User: The target is a nucleotidyltransferase from Cyanobacteriota.

Target sequence: MSSRTWKLRVRDILIAIESIRQRTSGLTYEAFSKNETLVDSILYKYVVIGEAARQIPEEIQKLAPDVPWRLMNDIRNVIAHEYFQVRLDIVWQGIHEELPLLVEPLQHLLESEAED

Starting nanobody, numbered sequentially along its chain: QVQLVESGGGLVQAGGSLRLSCAVSGRTVSEYTMGWFRQAPGKEREFVAGIFRSGRYTYVADSAKGRFTISRDNAKNSVYLQMDSLKPEDTALYYCAALSPGLFYDYPDEDDYDYWGQGTQVTVSS

Predicted starting complex, target first:
């Protein structure tokens, strides 16, 4: 996979994170959890993040070890097959407390000179 | 390398209180989701309480709800388990565990935790 291809996948993750932030900005948990269409759209963005992460080569993933690549790789299967296992309060805390922490390491990875 | 060292265990009378500590070294405690587990003789290890990396979200097993409280002190790089109203069935070896940040959709279970302490014994007499 060329360096341009995996960089596109990293950008896909960053775009999904920003979309999640925009769609949940200013909401309460109660408003979020009761809006089924919004919840579905956020969970779809989780799937996008997981699928994009899965397409990034392991040697590239190792350049950003603070990013939870293993957990990202698994999220697509959980949402597709074990939807009732998804706990919205935990997703909510992740949106506000975990996802923002991924932005800087992912941006630094885009600035990497590593090639496929 | 992150290392976890539990302390504060001991013998306590039923109805009493005990505070367990988990000292984190090598890394900063706020980098991890932290959990307490316990294992009584002849039983499987079970979850007791957890605190997410932010420090704002905690969760406690049903068997300990209302009696045990997990907390974190970033300045001391430590996690605590305050155990009140202790019962003989709380007798166990208590373990501290740590998990790197993640994209969570549920509470982490035992298999998700990557780093473990050696455990501290709590014995509750009748």
């Amino acid at each position: 996979m060329s360096s341009r291809t995996w960089k596109l996948r990293v950008r896909d993750i960053l775009i999904a994170i920003e979309s999640i932030r925009q769609r949940t900005s200013g909401l309460t948990y109660e408003a979020f959890s009761k809006n089924e269409t919004l919840v579905d759209s956020i969970l779809y963005k989780y799937v996008v993040i997981g699928e994009a992460a899965r397409q990034i080569p392991e040697e590239i993933q190792k350049l950003a070890p603070d990013v939870p690549w293993r957990l990202m790789n698994d999220i697509r299967n959980v949402i597709a097959h074990e939807y009732f296992q998804v706990r919205l309060d935990i997703v909510w805390q992740g949106i506000h407390e975990e996802l923002p922490l991924l932005v800087e390491p992912l941006q630094h990875l885009l600035e990497s000179e590593a090639e496929d | 390398q992150v290392q976890l060292v539990e302390s504060g265990g001991g013998l306590v009378q039923a109805g009493g209180s005990l505070r367990l500590s988990c000292a984190v070294s090598g890394r900063t405690v706020s980098e991890y989701t932290m959990g307490w587990f316990r294992q009584a003789p002849g039983k499987e290890r079970e979850f007791v309480a957890g605190i997410f990396r932010s420090g704002r979200y905690t969760y406690v097993a049903d068997s300990a709800k209302g009696r045990f409280t997990i907390s974190r002190d970033n300045a001391k790089n430590s996690v605590y388990l305050q155990m009140d109203s202790l019962k003989p069935e709380d007798t166990a070896l208590y373990y501290c565990a740590a998990l790197s940040p993640g994209l969570f959709y549920d509470y982490p279970d035992e298999d998700d935790y990557d780093y473990w302490g050696q455990g501290t014994q709590v014995t509750v007499s009748s």

Reply: All structures and binding effects here are computed predictions, not measurements.

User: Round 1 makes two binder mutations, Arg56→Lys in CDR2 and Tyr105→His in CDR3. What happens?

Reply: The starting nanobody cannot be placed reliably on the target, so neither old residue has known partners. Predicted binding is weaker, and the start remains the incumbent. The variant's placement is also uncertain, leaving no contacts to explain the loss.

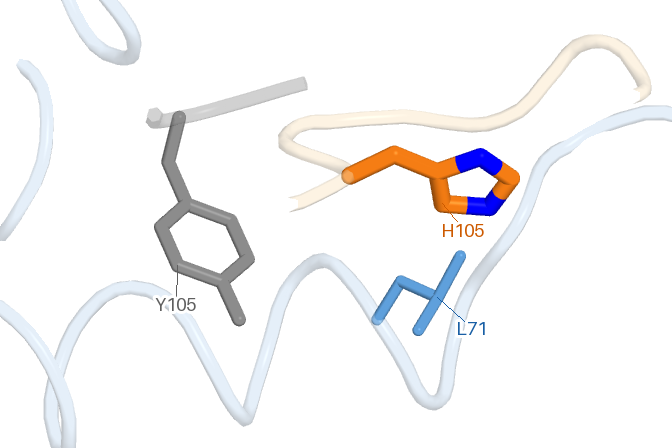
Tyr105→His near target Leu71, with the old binder laid onto the new pose, the old side chain gray, the new one orange and the target blue. Here and below, any dashes link polar atoms that lie close in one sampled model; the text goes by what most predictions agree on, which may be fewer bonds.

User: What about Arg27→Gln, in CDR1, in round 2?

Reply: Arg27 has no assignable contacts either. The predicted effect is negative, so arginine stays. With the binding geometry still unresolved, the cause is unclear.

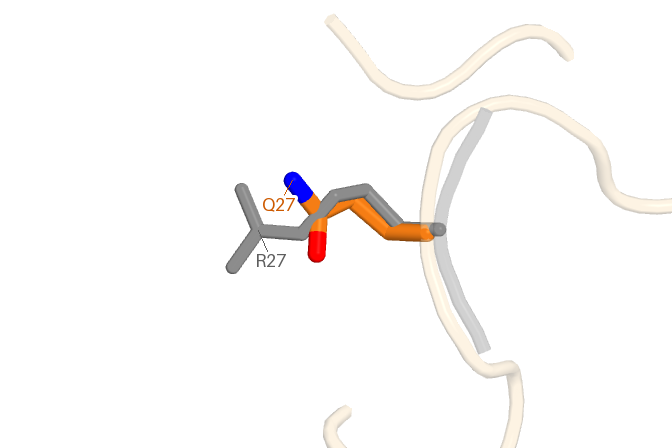
Arg27→Gln, with the old binder laid onto the new pose and no target residue close enough to draw.

User: Round 3 changes a stretch of CDR3: Phe104→Asn, Tyr105→Ile and Asp106→Lys.

Reply: What the old residues touch is unknown. This variant is predicted to bind better and becomes the incumbent, now with a defined pose. Ile105 nestles among target Tyr46, Ile75, Val78, Ile79 and Val91, and its backbone hydrogen-bonds to that of target Arg87. Lys106 lies against target Val78 and Gln85 and forms a salt bridge with Glu82, while Asn104 only grazes the surface. A hydrophobic anchor beside a complementary charge plausibly helps, though no single mutation can take the credit.

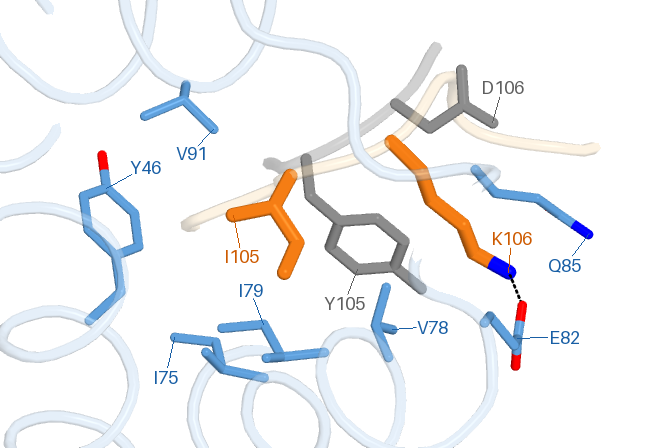
Tyr105→Ile and Asp106→Lys with target Tyr46, Ile75, Val78, Ile79, Glu82, Gln85 and Val91.

User: Round 4 tries Tyr107→Ile, next along the loop.

Reply: Tyr107 rests on target Arg87 and Ile90 and hydrogen-bonds to Asp89. The modelled interface improves, and the mutation is kept. Isoleucine retains only the Ile90 contact, but binder Asn104 gains hydrogen bonds to target Glu98. Binder Arg53 and Lys106 lose their salt bridges to target Glu98 and Glu82, respectively. The smaller side chain may let the loop settle more favorably.

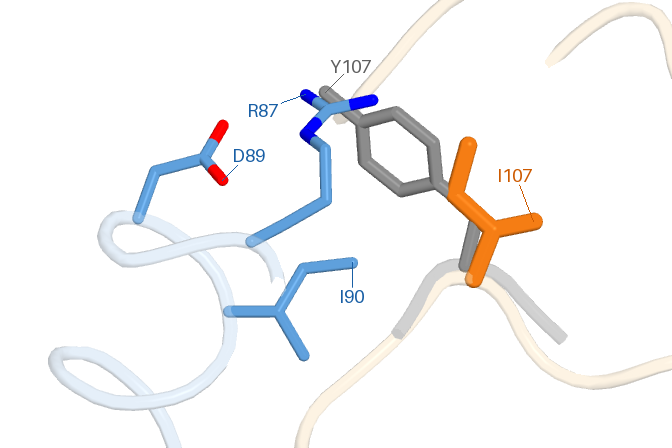
Tyr107→Ile beside target Arg87, Asp89 and Ile90.

User: And Pro101→Phe, also in CDR3, in round 5?

Reply: Pro101 merely brushes target Pro68. Predicted binding is stronger, so Phe101 joins the incumbent. Its ring contacts target Pro68, Glu98, Leu101 and Leu102, while binder Ser54 loses a hydrogen bond to target Glu97. The gain could come from covering this largely nonpolar patch, or from lifting proline's constraint on the backbone.

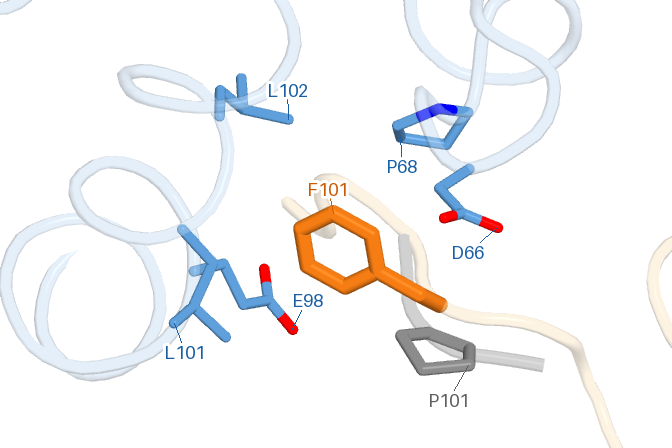
Pro101→Phe among target Asp66, Pro68, Glu98, Leu101 and Leu102.

User: Round 6 makes Tyr57→His in CDR2.

Reply: Tyr57 lies against target Gln93 and Glu97. Predicted binding is about the same, and the incumbent keeps tyrosine. Histidine contacts only Gln93, suggesting that the ring's contact with Glu97 adds little.

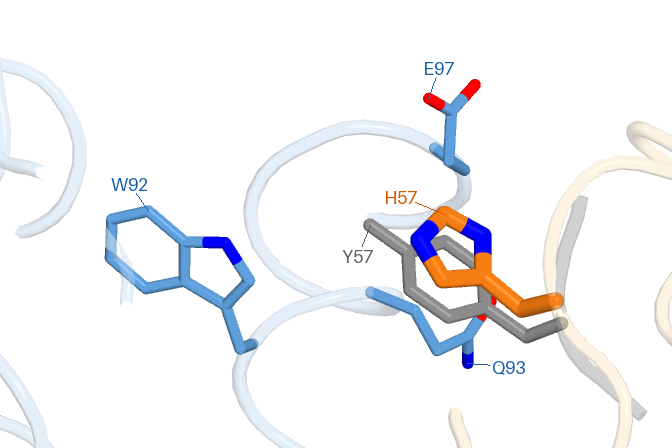
Tyr57→His near target Trp92, Gln93 and Glu97.

User: What does Gly102→Ser do in round 7?

Reply: This CDR3 glycine makes light contact with target Pro68, Leu71 and Glu98. The modelled interface deteriorates sharply, so glycine stays. Serine still skims Leu71 and Glu98, but binder Asn104 loses its packing and hydrogen bonds with Glu98, even as Ser54 regains its bond to target Glu97. The loop may need a backbone shape or close approach that glycine, lacking a side chain, allows.

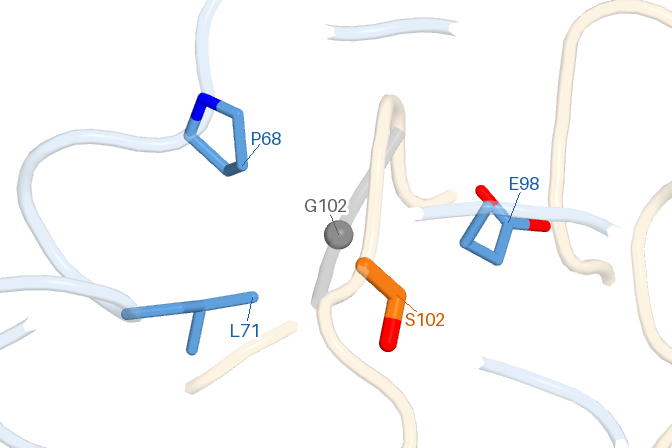
Gly102→Ser with target Pro68, Leu71 and Glu98.

User: Round 8 combines Phe52→Tyr in CDR2 with Leu103→His and Ile105→Pro in CDR3.

Reply: Phe52 contacts target Ile90 and Gln93, Leu103 sits against target Tyr46, Met72, Ile75 and Leu99, and Ile105 occupies its hydrophobic patch. Predicted binding is far weaker, and nothing is kept. The variant no longer has a reliable pose. Polar histidine and rigid proline could both disrupt the loop's nonpolar packing, but the three effects cannot be separated.

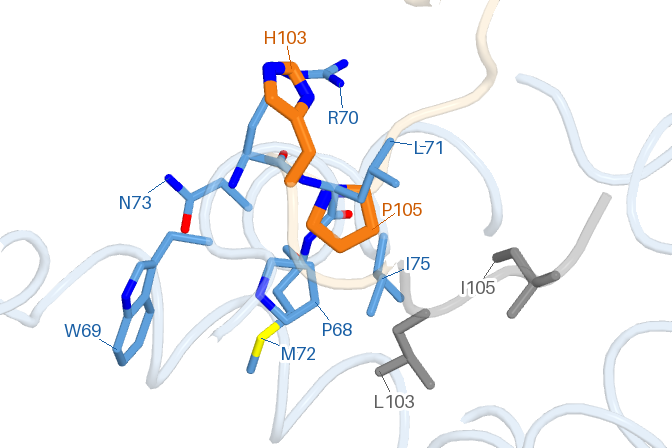
Ile105→Pro and Leu103→His, with the variant laid onto the earlier design's pose, near target residues including Pro68, Leu71, Met72 and Ile75.

User: Round 9 pairs Ser100→Arg with Gly102→Ser in CDR3.

Reply: Ser100 has no consistent partner, and Gly102 grazes target Pro68, Leu71 and Glu98. The pair is predicted to bind worse and is dropped. Arg100 forms a salt bridge with target Asp66, and CDR2 gains polar contacts, but binder Phe101 loses its packing on target Glu98 and Asn104 its hydrogen bonds there. The loss is smaller than with Ser102 alone, so arginine may partly compensate.

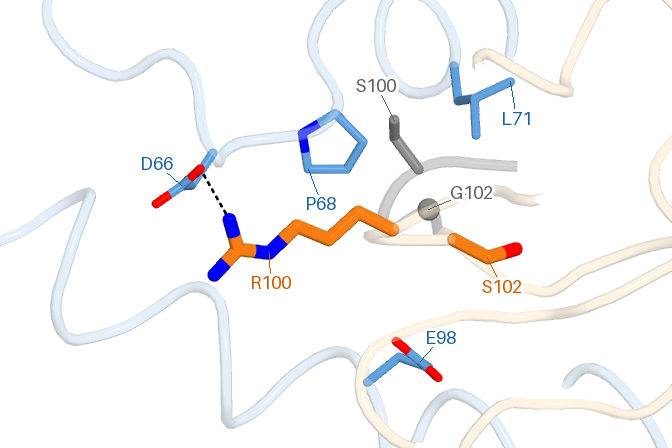
Gly102→Ser and Ser100→Arg with target Asp66, Pro68, Leu71 and Glu98.

User: How does Arg56→Lys fare alone, in round 10?

Reply: Arg56 forms a salt bridge with target Glu97. The predicted effect is neutral, and arginine remains. Lysine keeps the charge but finds no lasting contact, which suggests that this bridge contributes little.

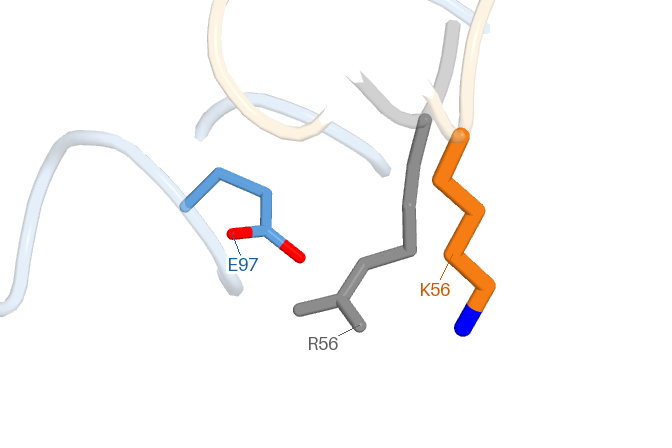
Arg56→Lys beside target Glu97.

User: Round 11 brings Phe52→Ser and Ile105→Phe.

Reply: Phe52 rests on target Ile90 and Gln93, and Ile105 on target Tyr46, Val78, Ile79 and Val91. The modelled interface deteriorates, so the incumbent stands. Ser52 keeps Gln93 and hydrogen-bonds to target Glu97. Phe105 preserves the backbone bond and adds target Ile75 and Val86, but binder Leu103 loses Ile75, and Asn104 loses its backbone bond to target Glu98. The larger ring may crowd its own loop, although its effect is not isolated.

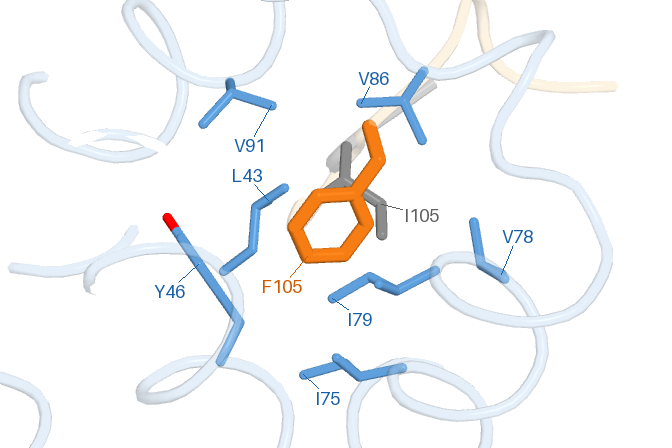
Ile105→Phe among target Leu43, Tyr46, Ile75, Val78, Ile79, Val86 and Val91.

User: In round 12, the mutations are Arg56→Leu, Ile105→Pro and Ile107→Thr.

Reply: Arg56 pairs with target Glu97, Ile105 fills the patch around target Val78, and Ile107 leans on target Ile90. This design is predicted to bind much worse and is discarded. Leu56 has no stable partner, and Thr107 trades Ile90 for a hydrogen bond to target Arg87. Pro105 keeps the backbone bond but no longer reaches target Tyr46 or Val91, and binder Leu103 also leaves Tyr46. Polar contacts gained elsewhere apparently cannot replace the lost hydrophobic packing.

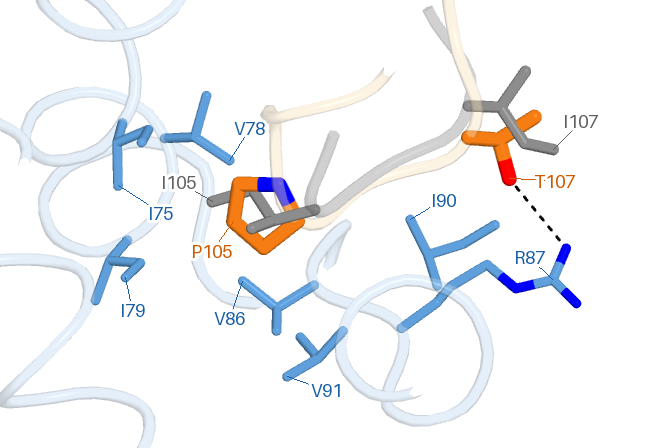
Ile105→Pro and Ile107→Thr with target residues including Val78, Ile79, Arg87, Ile90 and Val91.

User: Round 13 puts Phe52→Ser together with Phe101→Gly.

Reply: Phe52 contacts target Ile90 and Gln93, while Phe101 covers target Pro68, Glu98, Leu101 and Leu102. The predicted effect is positive, and both mutations enter the incumbent. Ser52 retains Gln93, and Gly101 just brushes target Pro68 and Leu71. In CDR2, Arg53 gains a salt bridge with target Glu98, Ser54 hydrogen-bonds to target Glu97, and Arg56 packs against it. Binder Leu103, however, loses target Tyr46, Met72 and Ile75. Removing both rings may let the loops reseat toward the glutamates, an effect assignable only to the pair.

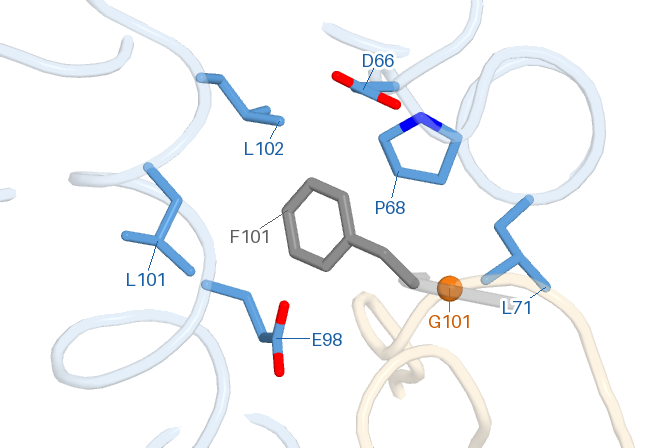
Phe101→Gly with target Asp66, Pro68, Leu71, Glu98, Leu101 and Leu102.

User: What follows from Gly101→Phe and Lys106→Asp in round 14?

Reply: Gly101 lightly touches target Pro68 and Leu71, and Lys106 lies along target Val78 and Gln85. Predicted binding is much weaker, so neither is adopted. Phe101 contacts target Asp66, Pro68 and Leu101, while Asp106 rests on target Arg87 with its negative charge close to Glu82. Repulsion is a plausible cause, though the restored ring may also fit poorly alongside binder Ser52.

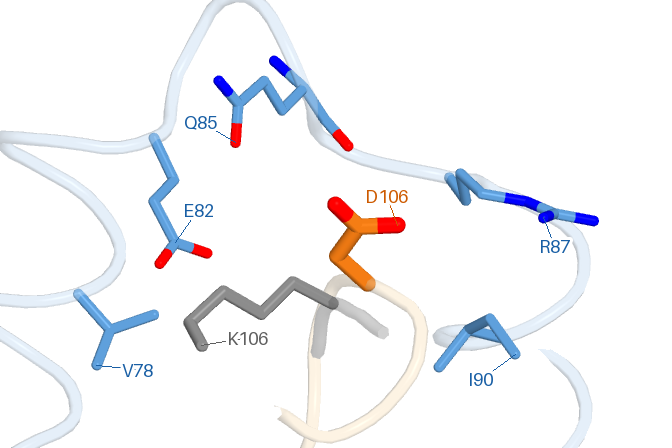
Lys106→Asp near target Val78, Glu82, Gln85, Arg87 and Ile90.

User: Round 15 applies Gly102→Ser to the present incumbent.

Reply: Gly102 now skims target Leu71, Gln93 and Glu98. The predicted effect is strongly negative, and glycine is retained. Serine makes only glancing contacts. Binder Leu103 shifts from target Glu98 to Tyr46 and Ile75, Arg56 loses its packing on target Glu97, and binder Asp112 gains a salt bridge with target Arg70. A large penalty in both backgrounds supports the idea that the loop's shape depends on this glycine.

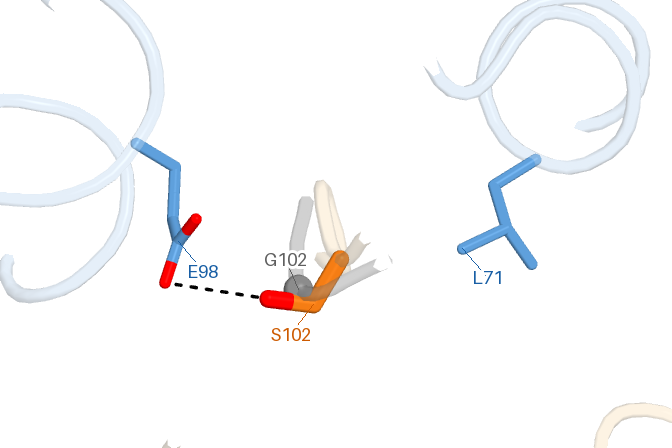
Gly102→Ser beside target Leu71 and Glu98.

User: Round 16 combines Ser100→Arg, Gly102→Ser and Asn104→Leu.

Reply: All three old residues graze target Leu71, with Asn104 also near target Ile90 and Val91. The variant is predicted to bind worse and is set aside. Arg100 bridges to target Asp66 and Leu104 packs against Leu71, while Ser102 stays in faint contact and binder Leu103 swaps target Glu98 for Tyr46. The added contacts probably offset only part of the cost of replacing glycine.

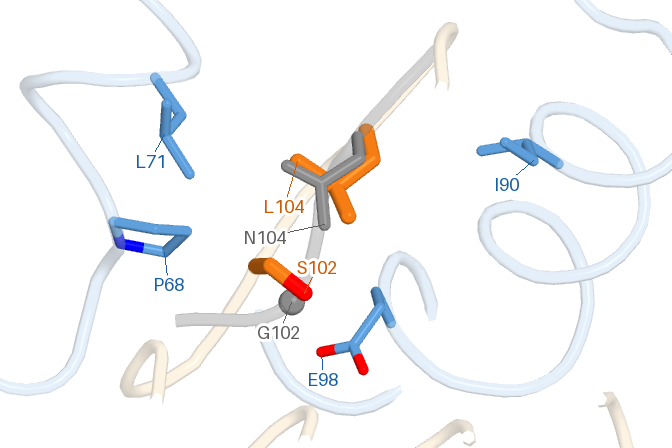
Gly102→Ser and Asn104→Leu with target Pro68, Leu71, Ile90 and Glu98.

User: And Ser54→Tyr, in CDR2, in round 17?

Reply: Ser54 hydrogen-bonds to target Glu97. Predicted binding is weaker with tyrosine, so serine stays. The ring reaches target Leu101 but gives up that bond, and binder Ile107 loses target Ile90. Extra bulk here may shift how the whole nanobody sits.

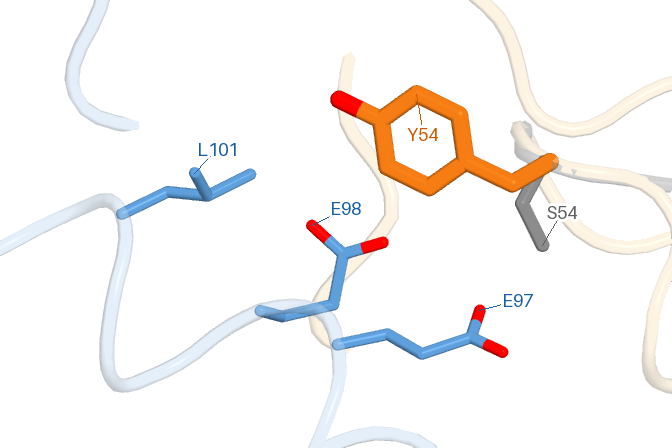
Ser54→Tyr near target Glu97, Glu98 and Leu101.

User: Which design comes out best overall?

Reply: The round 13 design, which has a confidently modelled interface and is predicted to bind far better than the start. It carries Phe52→Ser, Pro101→Gly, Phe104→Asn, Tyr105→Ile, Asp106→Lys and Tyr107→Ile.

Final sequence: QVQLVESGGGLVQAGGSLRLSCAVSGRTVSEYTMGWFRQAPGKEREFVAGISRSGRYTYVADSAKGRFTISRDNAKNSVYLQMDSLKPEDTALYYCAALSGGLNIKIPDEDDYDYWGQGTQVTVSS

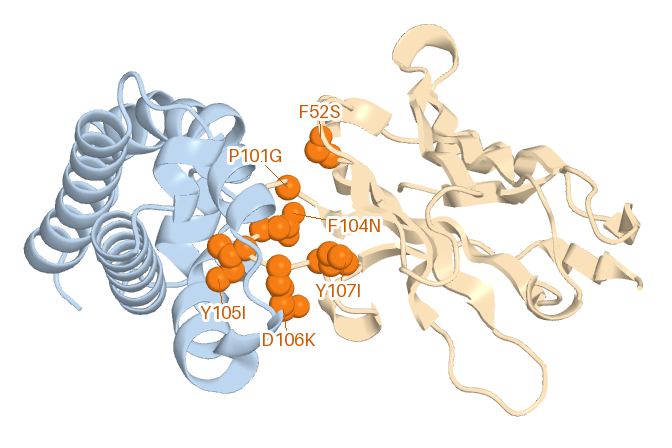
The whole final complex, with the target pale blue, the binder pale orange and side chains that differ from the start as orange spheres.

User: What does this target want from a binder?

Reply: The predictions favor a hydrophobic CDR3 anchor: Ile105 against target Tyr46, Ile75, Val78, Ile79 and Val91, with a backbone hydrogen bond to Arg87. Beside it, they favor lysine at binder position 106, along target Val78 and Gln85, and isoleucine over tyrosine at 107, against target Ile90. Binder Leu103 adds packing on target Glu98 and Leu99, and binder Asp114 pairs with target Arg70, though neither is tested alone. Glycine is clearly preferred to serine at binder position 102, whereas the choice at 101 seems to depend on context.

In CDR2, the predictions favor polar residues facing target Gln93, Glu97 and Glu98: a small hydrogen-bonding Ser54, a positive Arg53, and Ser52 when accompanied by Gly101. Binder positions 56 and 57 tolerate lysine and histidine, respectively.

They argue against serine at 102 and a bulky ring at 54. Less certainly, because these mutations come in combinations, they also disfavor proline or phenylalanine at 105, histidine at 103, and a negative charge at 106 beside target Glu82.